A methionine at the end of a helix sat in the middle of the binding site on the target, an IPExxxVDY family protein from Flavobacteriaceae. Beyond it, the chain turned through a short loop into a strand. The binder was a nanobody (VHH), numbered here sequentially, as is the target.

Target sequence: MAAIYKINEDFYDESFIVIALHTTLEDYALVYGLNDTIKARFVRARKNFNLAENKSFPFFEWDDQFHDMYWVLVSNHSSEQQQILNNDLFQNEATYTKPRLIPEYKDVDYLLKIETDKEFDTSKLIKNILMLPRVMAAYEISTDKLKSKNNLIF

Starting nanobody: EVKLVESGGGLVQPGGSLRLSCAASGFTVSKGLTAWYRQTPGKQRDLVADIKSSGSTNYGDSVKGRFTISRDNTKNTVYLQMNSLKPEDTAVYYCTAIYEVFRGPNIWLKSWGQGTQVTVSS

Structure prediction before any mutation:
Amino acid sequence: MAAIYKINEDFYDESFIVIALHTTLEDYALVYGLNDTIKARFVRARKNFNLAENKSFPFFEWDDQFHDMYWVLVSNHSSEQQQILNNDLFQNEATYTKPRLIPEYKDVDYLLKIETDKEFDTSKLIKNILMLPRVMAAYEISTDKLKSKNNLIF
Amino acid sequence: EVKLVESGGGLVQPGGSLRLSCAASGFTVSKGLTAWYRQTPGKQRDLVADIKSSGSTNYGDSVKGRFTISRDNTKNTVYLQMNSLKPEDTAVYYCTAIYEVFRGPNIWLKSWGQGTQVTVSS
């Protein structure tokens, strides 16, 4: 396990890079593809990330000690469903939805978080990820304007 | 917007050759990455070859030395020259493009063509 760096608590945040992924791949298949394509070593975390009751998110992590980088691949869909009741007077049926880790990006399937203080070629990474046939789109999310940024602090 | 049209597939005897073409519109082939994938029924799409904006190429192990990817920037077209064809090369061949969109930095999309059938009779 890599050493944990304690950052000054005067609210001077380290920046991290977030890449949105749109794909039909299940998380294990995506991880296998990533480990092969970008020579990563993502492994399943022992526990899900628990944001709140009924908001649990599977994730994989890669502690790249050689480059001093920490990577997280996390599902944007909770592993648990949340029941939503229909208020239609003629149809009183429950509907179910999965809460999002980042609700303002509800259509994103996975988020790739990269913690580093080095310059990083995000464009090259994105193009390599898109070589996976079932990854259809990838892009960097600006964390400065992300309302749910704190949901990505593990 | 981005459109990829594959052509040049068909029926060929083992040991024969085919040349596939991928005509692109809405995307400049010298500005991004173009690749050929192939798919047999019930299986995932496998990488056959790719060509990057730099002109650098890469090949799948099963086709290395037999297939050649190239491009013609004046026709905005990418080619796959397939030589020494084998029955196991029988598949639907798809062209794909990976390109950056002008809605902000580092936004990349992928588009697929409709595919062209290659059949190598045993």

That methionine, target Met131, was surrounded by binder Leu33, Tyr37, Leu47, Asp50 and Ile98, while part of the binder's CDR3 loop ran alongside the target strand. Nothing was measured: the structures were predicted, and each outcome came from comparing their computed interface scores. Every variant was ranked against the current lead, initially the starting nanobody.

## Trial 1: position 98

Mutating isoleucine 98 to valine in CDR3 made predicted affinity much lower. Ile98 had rested against Leu130 and Met131 of the target helix, and the variant could not be placed reliably on the target. Valine is only one carbon smaller, which suggested that this hydrophobic patch needed to be closely filled.

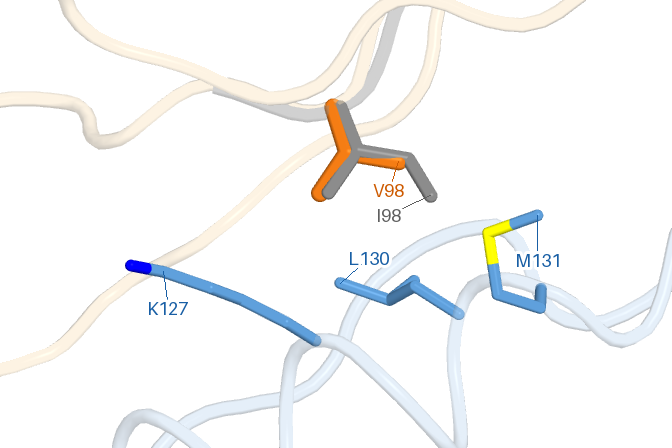
Isoleucine 98 to valine, with the old side chain gray, the new one orange, and target Lys127, Leu130 and Met131 blue. Each close-up shows one of several predicted models, with close polar atoms joined by dashes; the text goes by what most predictions agree on, which may be fewer bonds.

## Trial 2: position 110

Changing lysine 110 to serine, also in CDR3, was expected to hurt binding greatly. Lys110 had hydrogen-bonded to the backbone of target Leu130, Leu132, Pro133 and Val135, lain against Pro133 and Met136, and paired its main chain with that of Met136. With serine, no dependable complex emerged. Helix ends expose carbonyl oxygens that suit a lysine's ammonium group, and serine was probably too short to reach them.

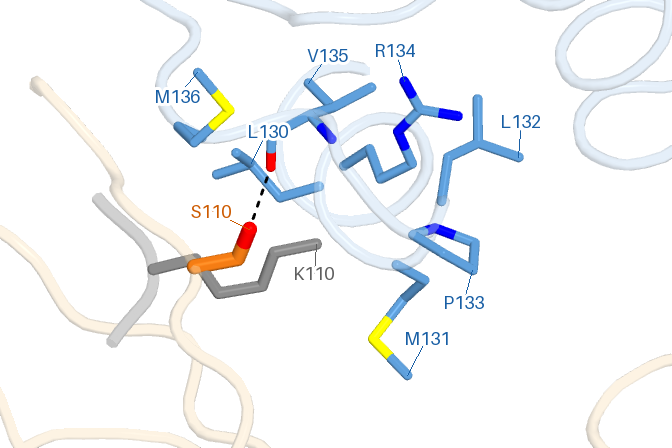
Lysine 110 to serine, beside target Leu130 through Met136.

## Trial 3: position 110

The lysine 110 to alanine variant was far inferior by the score, and its binding mode was uncertain. Alanine could in principle keep the main-chain bond to target Met136, but its methyl group cannot hydrogen-bond to the target loop. The lysine's contribution therefore seemed to depend on its side chain.

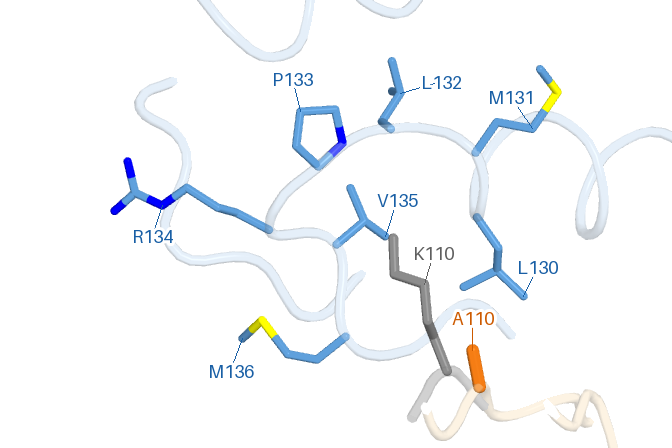
Lysine 110 to alanine, with target Leu130 through Met136.

## Trial 4: position 109

Predicted affinity was much lower after mutating leucine 109 to arginine in CDR3. Leu109 had covered Ala137 on the target strand, whereas the variant had no trustworthy placement. A long, charged side chain was plausibly a poor partner for that small nonpolar surface.

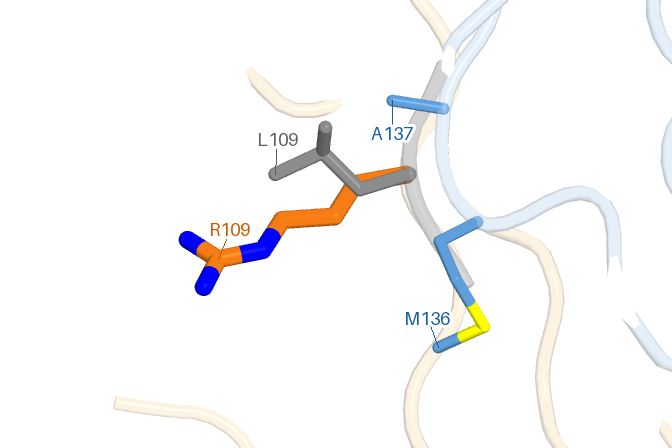
Leucine 109 to arginine, overlaid on the current lead's pose near target Met136 and Ala137.

## Trial 5: position 110

Mutating lysine 110 to valine was expected to hurt badly. The lysine had reached into the turn between target Leu130 and Val135, and without it the prediction settled on no clear arrangement. Valine generally suits strands, but its short, branched side chain presumably had nothing to offer the backbone oxygens there.

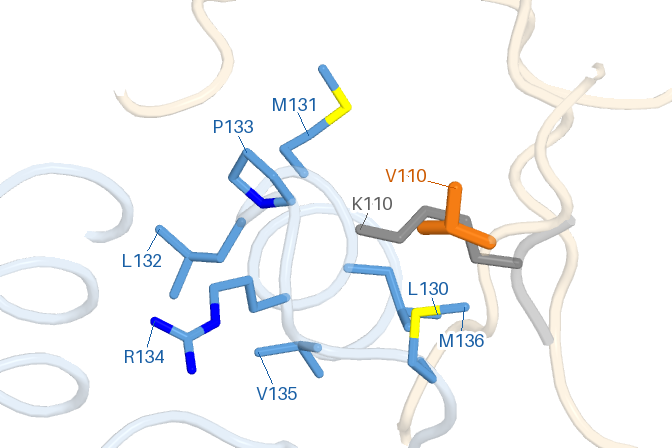
Lysine 110 to valine, superimposed on the current lead's pose beside target Leu130 through Met136.

## Trial 6: position 110

Changing lysine 110 to phenylalanine gave a design that was far inferior by the score and could not be positioned with confidence. An aromatic ring might have replaced the lysine's nonpolar contact with target Pro133 and Met136, but not its hydrogen bonds. Bulk alone apparently did not satisfy this site.

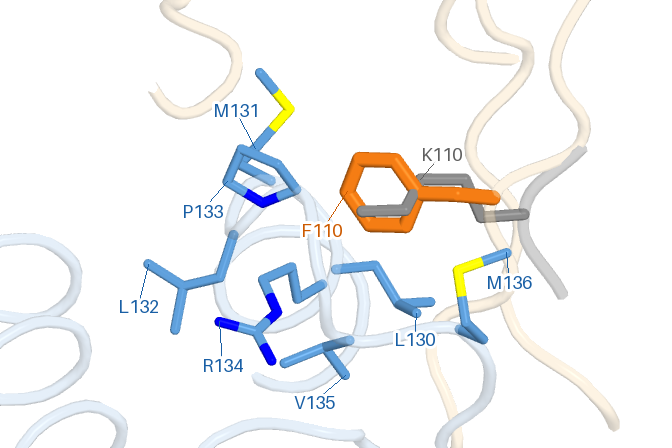
Lysine 110 to phenylalanine, overlaid on the current lead's pose with target Leu130 through Met136.

## Trial 7: position 105

Mutating proline 105 to leucine in CDR3 gave higher predicted affinity, and the variant became the current lead. Neither residue touched the target consistently. Elsewhere, binder Tyr37 gained packing against target Met131, while binder Asn106 lost its packing against target Ser123 and Ile126. These contacts did not clearly explain the gain, although removing proline's backbone constraint may have let the loop settle differently.

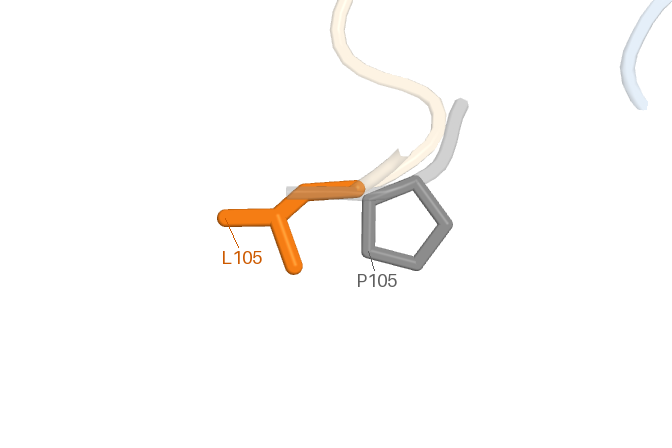
Proline 105 to leucine, with no target residue near enough to be drawn.

## Trial 8: position 109

Changing leucine 109 to aspartate was expected to hurt severely. The leucine's contact with target Ala137 gave way to an unreliable model of the complex. Both a positive and a negative residue had now fared poorly here, pointing to lost hydrophobic cover more than to the sign of the charge.

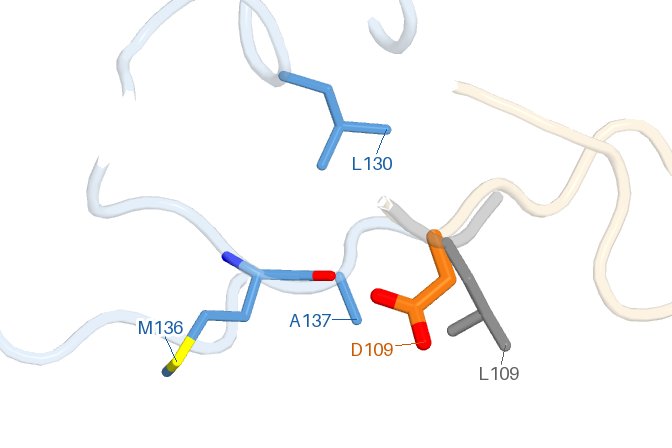
Leucine 109 to aspartate, superimposed on the current lead's pose near target Leu130, Met136 and Ala137.

## Trial 9: position 110

With the lysine 110 to asparagine mutation, predicted affinity was far lower, and no convincing binding mode remained. Asparagine can donate hydrogen bonds, but it is neutral and shorter than lysine. Engaging the backbone of target Leu130, Leu132, Pro133 and Val135 probably took reach or charge as well as polarity.

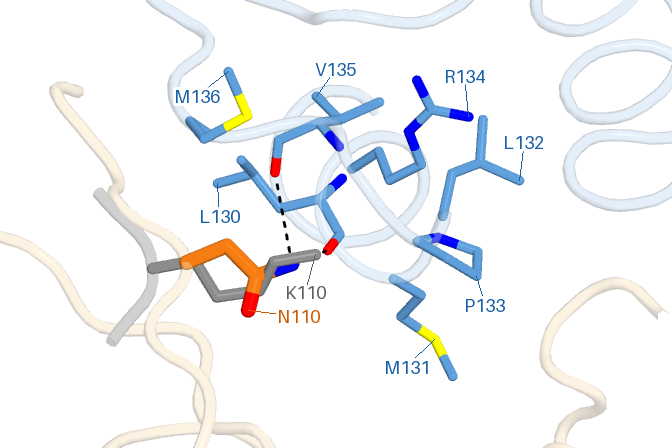
Lysine 110 to asparagine, next to target Leu130 through Met136.

## Trial 10: position 33

Mutating leucine 33 to arginine in CDR1 produced a design that was far superior by the score. It became the current lead, retaining Leu105. Leu33 had contacted only target Met131. Arg33 kept that contact, lay against Lys127 and hydrogen-bonded to Asn128. Arginine likely suited this face of the helix because its aliphatic stem could stand in for leucine while its guanidinium group reached a polar partner.

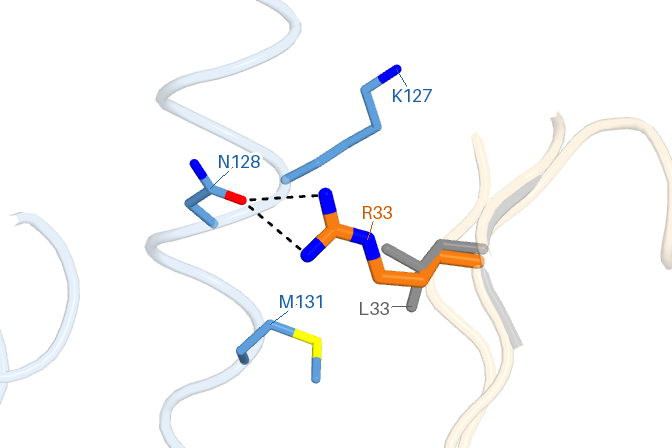
Leucine 33 to arginine, with target Lys127, Asn128 and Met131.

## Trial 11: position 33

Predicted affinity was lower on changing arginine 33 to valine. Val33 only grazed target Lys127 and Met131 and made no hydrogen bond to Asn128. Binder Ile98 also lost the contact it had by then made with Lys127. Valine seemed too short to span the gap to the helix.

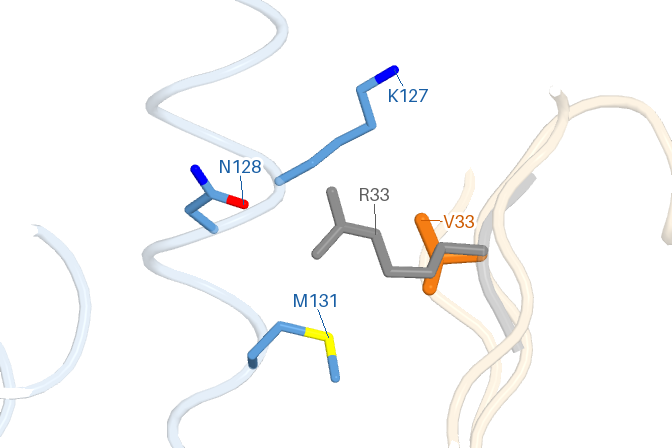
Arginine 33 to valine, beside target Lys127, Asn128 and Met131.

## Trial 12: position 107

The isoleucine 107 to tyrosine mutation in CDR3 was expected to help, and it joined Leu105 and Arg33 in the current lead. Both side chains leaned on target Tyr139. Next door, binder Asn106 gained a main-chain hydrogen bond with the backbone of target Glu140 and lost a hydrogen bond to Thr122. The benefit may have come from contact between aromatic rings, from longer pairing along the strand, or from both.

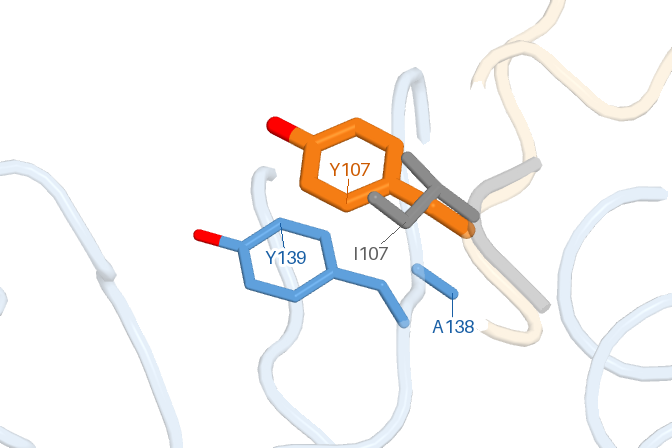
Isoleucine 107 to tyrosine, with target Ala138 and Tyr139.

## Trial 13: position 110

By the score, the lysine 110 to isoleucine variant was greatly inferior, and its position on the target was unresolved. In the current lead, Lys110 touched target Leu130, Pro133 and Met136 besides bonding to the target backbone. Isoleucine offered a hydrophobic surface for such neighbours, but that apparently could not compensate for losing the charged tip.

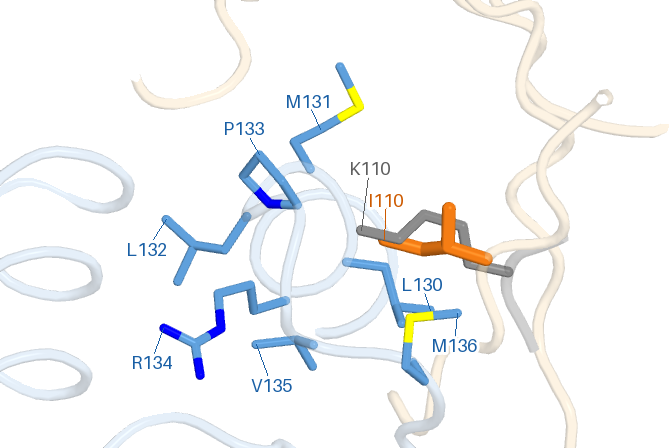
Lysine 110 to isoleucine, overlaid on the current lead's pose beside target Leu130 through Met136.

## Trial 14: position 106

Changing asparagine 106 to leucine in CDR3 left predicted affinity much lower. In the current lead, Asn106 sat against target Ser123, hydrogen-bonded to Ser123 and Glu140, and paired with the Glu140 backbone. The variant yielded no reliable complex. Leucine is similar in size but nonpolar, so the amide's link between helix and strand was probably what mattered.

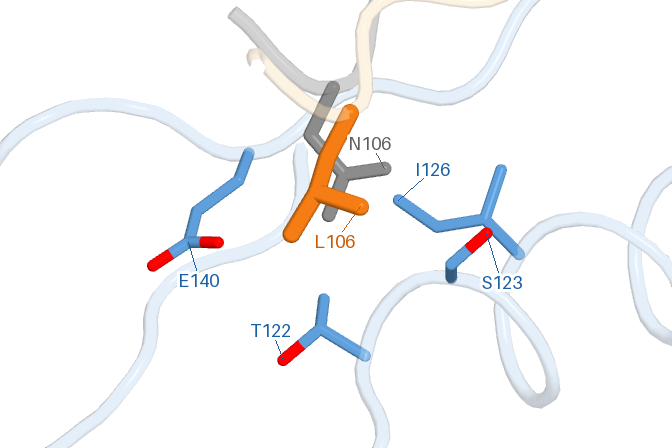
Asparagine 106 to leucine, among target Thr122, Ser123, Ile126 and Glu140.

## Trial 15: position 110

Mutating lysine 110 to leucine was expected to hurt a great deal, and the modelled placement was doubtful. Leucine can mimic part of lysine's hydrocarbon stem, but its side chain cannot hydrogen-bond to the target loop. Like the other replacements tried here, it lacked the ammonium group that appeared to cap the helix.

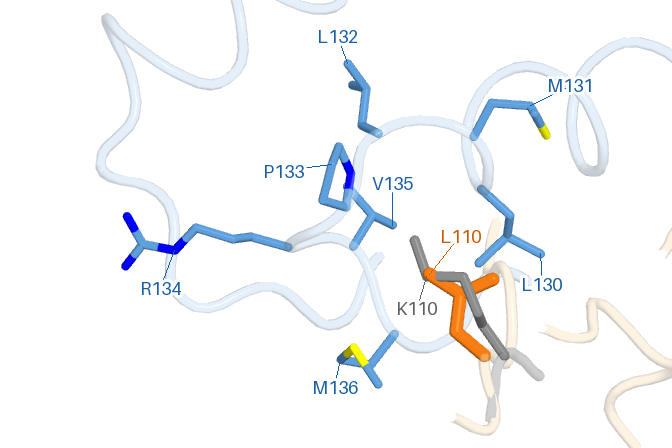
Lysine 110 to leucine, superimposed on the current lead's pose with target Leu130 through Met136.

## Trial 16: position 33

The arginine 33 to lysine variant was inferior by the score. Lys33 still lay against target Met131, but the contact with Lys127 and the hydrogen bond to Asn128 were gone. Positive charge alone thus seemed insufficient, and arginine's extra reach and flat, hydrogen-bonding head were the likelier advantages.

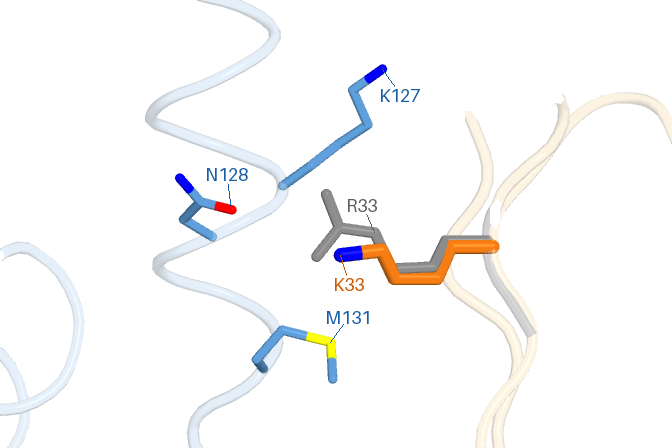
Arginine 33 to lysine, near target Lys127, Asn128 and Met131.

## Trial 17: position 106

Mutating asparagine 106 to glycine resulted in far lower predicted affinity, with no well-defined complex. Glycine could in principle still pair with the backbone of target Glu140, but it has no side chain to reach Ser123, and it may have loosened the loop. Together with the leucine result, this suggested a need for the amide itself.

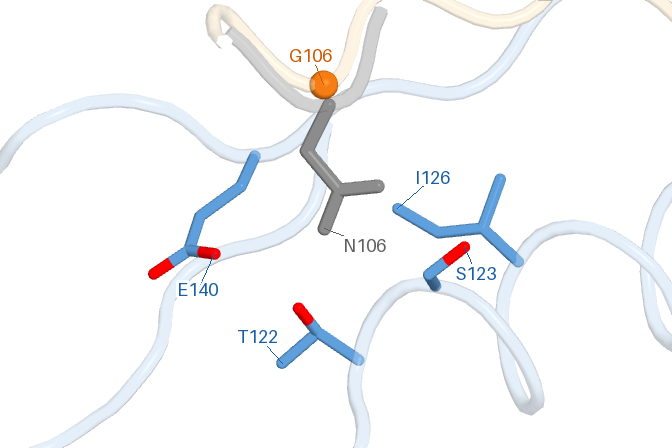
Asparagine 106 to glycine, with target Thr122, Ser123, Ile126 and Glu140.

## The overall lead and the target's preferences

The highest-ranked design was that of trial 12, combining proline 105 to leucine, leucine 33 to arginine and isoleucine 107 to tyrosine. It was far superior to the starting nanobody by the score, and its interface was predicted with confidence.

Final nanobody: EVKLVESGGGLVQPGGSLRLSCAASGFTVSKGRTAWYRQTPGKQRDLVADIKSSGSTNYGDSVKGRFTISRDNTKNTVYLQMNSLKPEDTAVYYCTAIYEVFRGLNYWLKSWGQGTQVTVSS

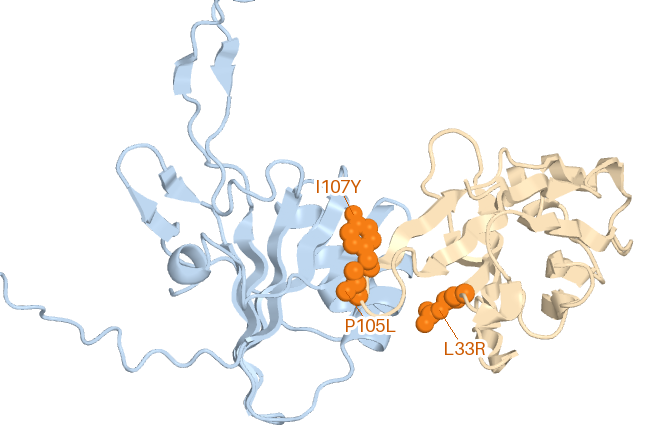
The whole final complex, with the target pale blue, the binder pale orange and the side chains that differ from the start as orange spheres.

The predictions favored a binder that enclosed target Met131 and paired CDR3 with the strand from Met136 to Glu140. Several binder residues supported this arrangement but were never varied. Trp108 lay against target Ile126, Lys127 and Leu130 and paired with the Ala138 backbone. Leu47 and Asp50 flanked target Met131, while framework Tyr37, Arg45 and Trp112 gathered around target Pro133.

Among the binder positions tested, the predictions favored lysine at 110 to bond with the backbone at the helix end, isoleucine at 98 against target Leu130 and Met131, and leucine at 109 over Ala137. They preferred asparagine at 106 to bridge target Ser123 and Glu140, arginine at 33 to reach Lys127 and Asn128, and tyrosine at 107 beside Tyr139. Leucine outranked proline at 105, seemingly through an indirect effect. The changes to avoid, by the same predictions, were a short or uncharged residue at 110, a charge at 109, a smaller side chain at 98, loss of the amide at 106 and a residue with less reach than arginine at 33.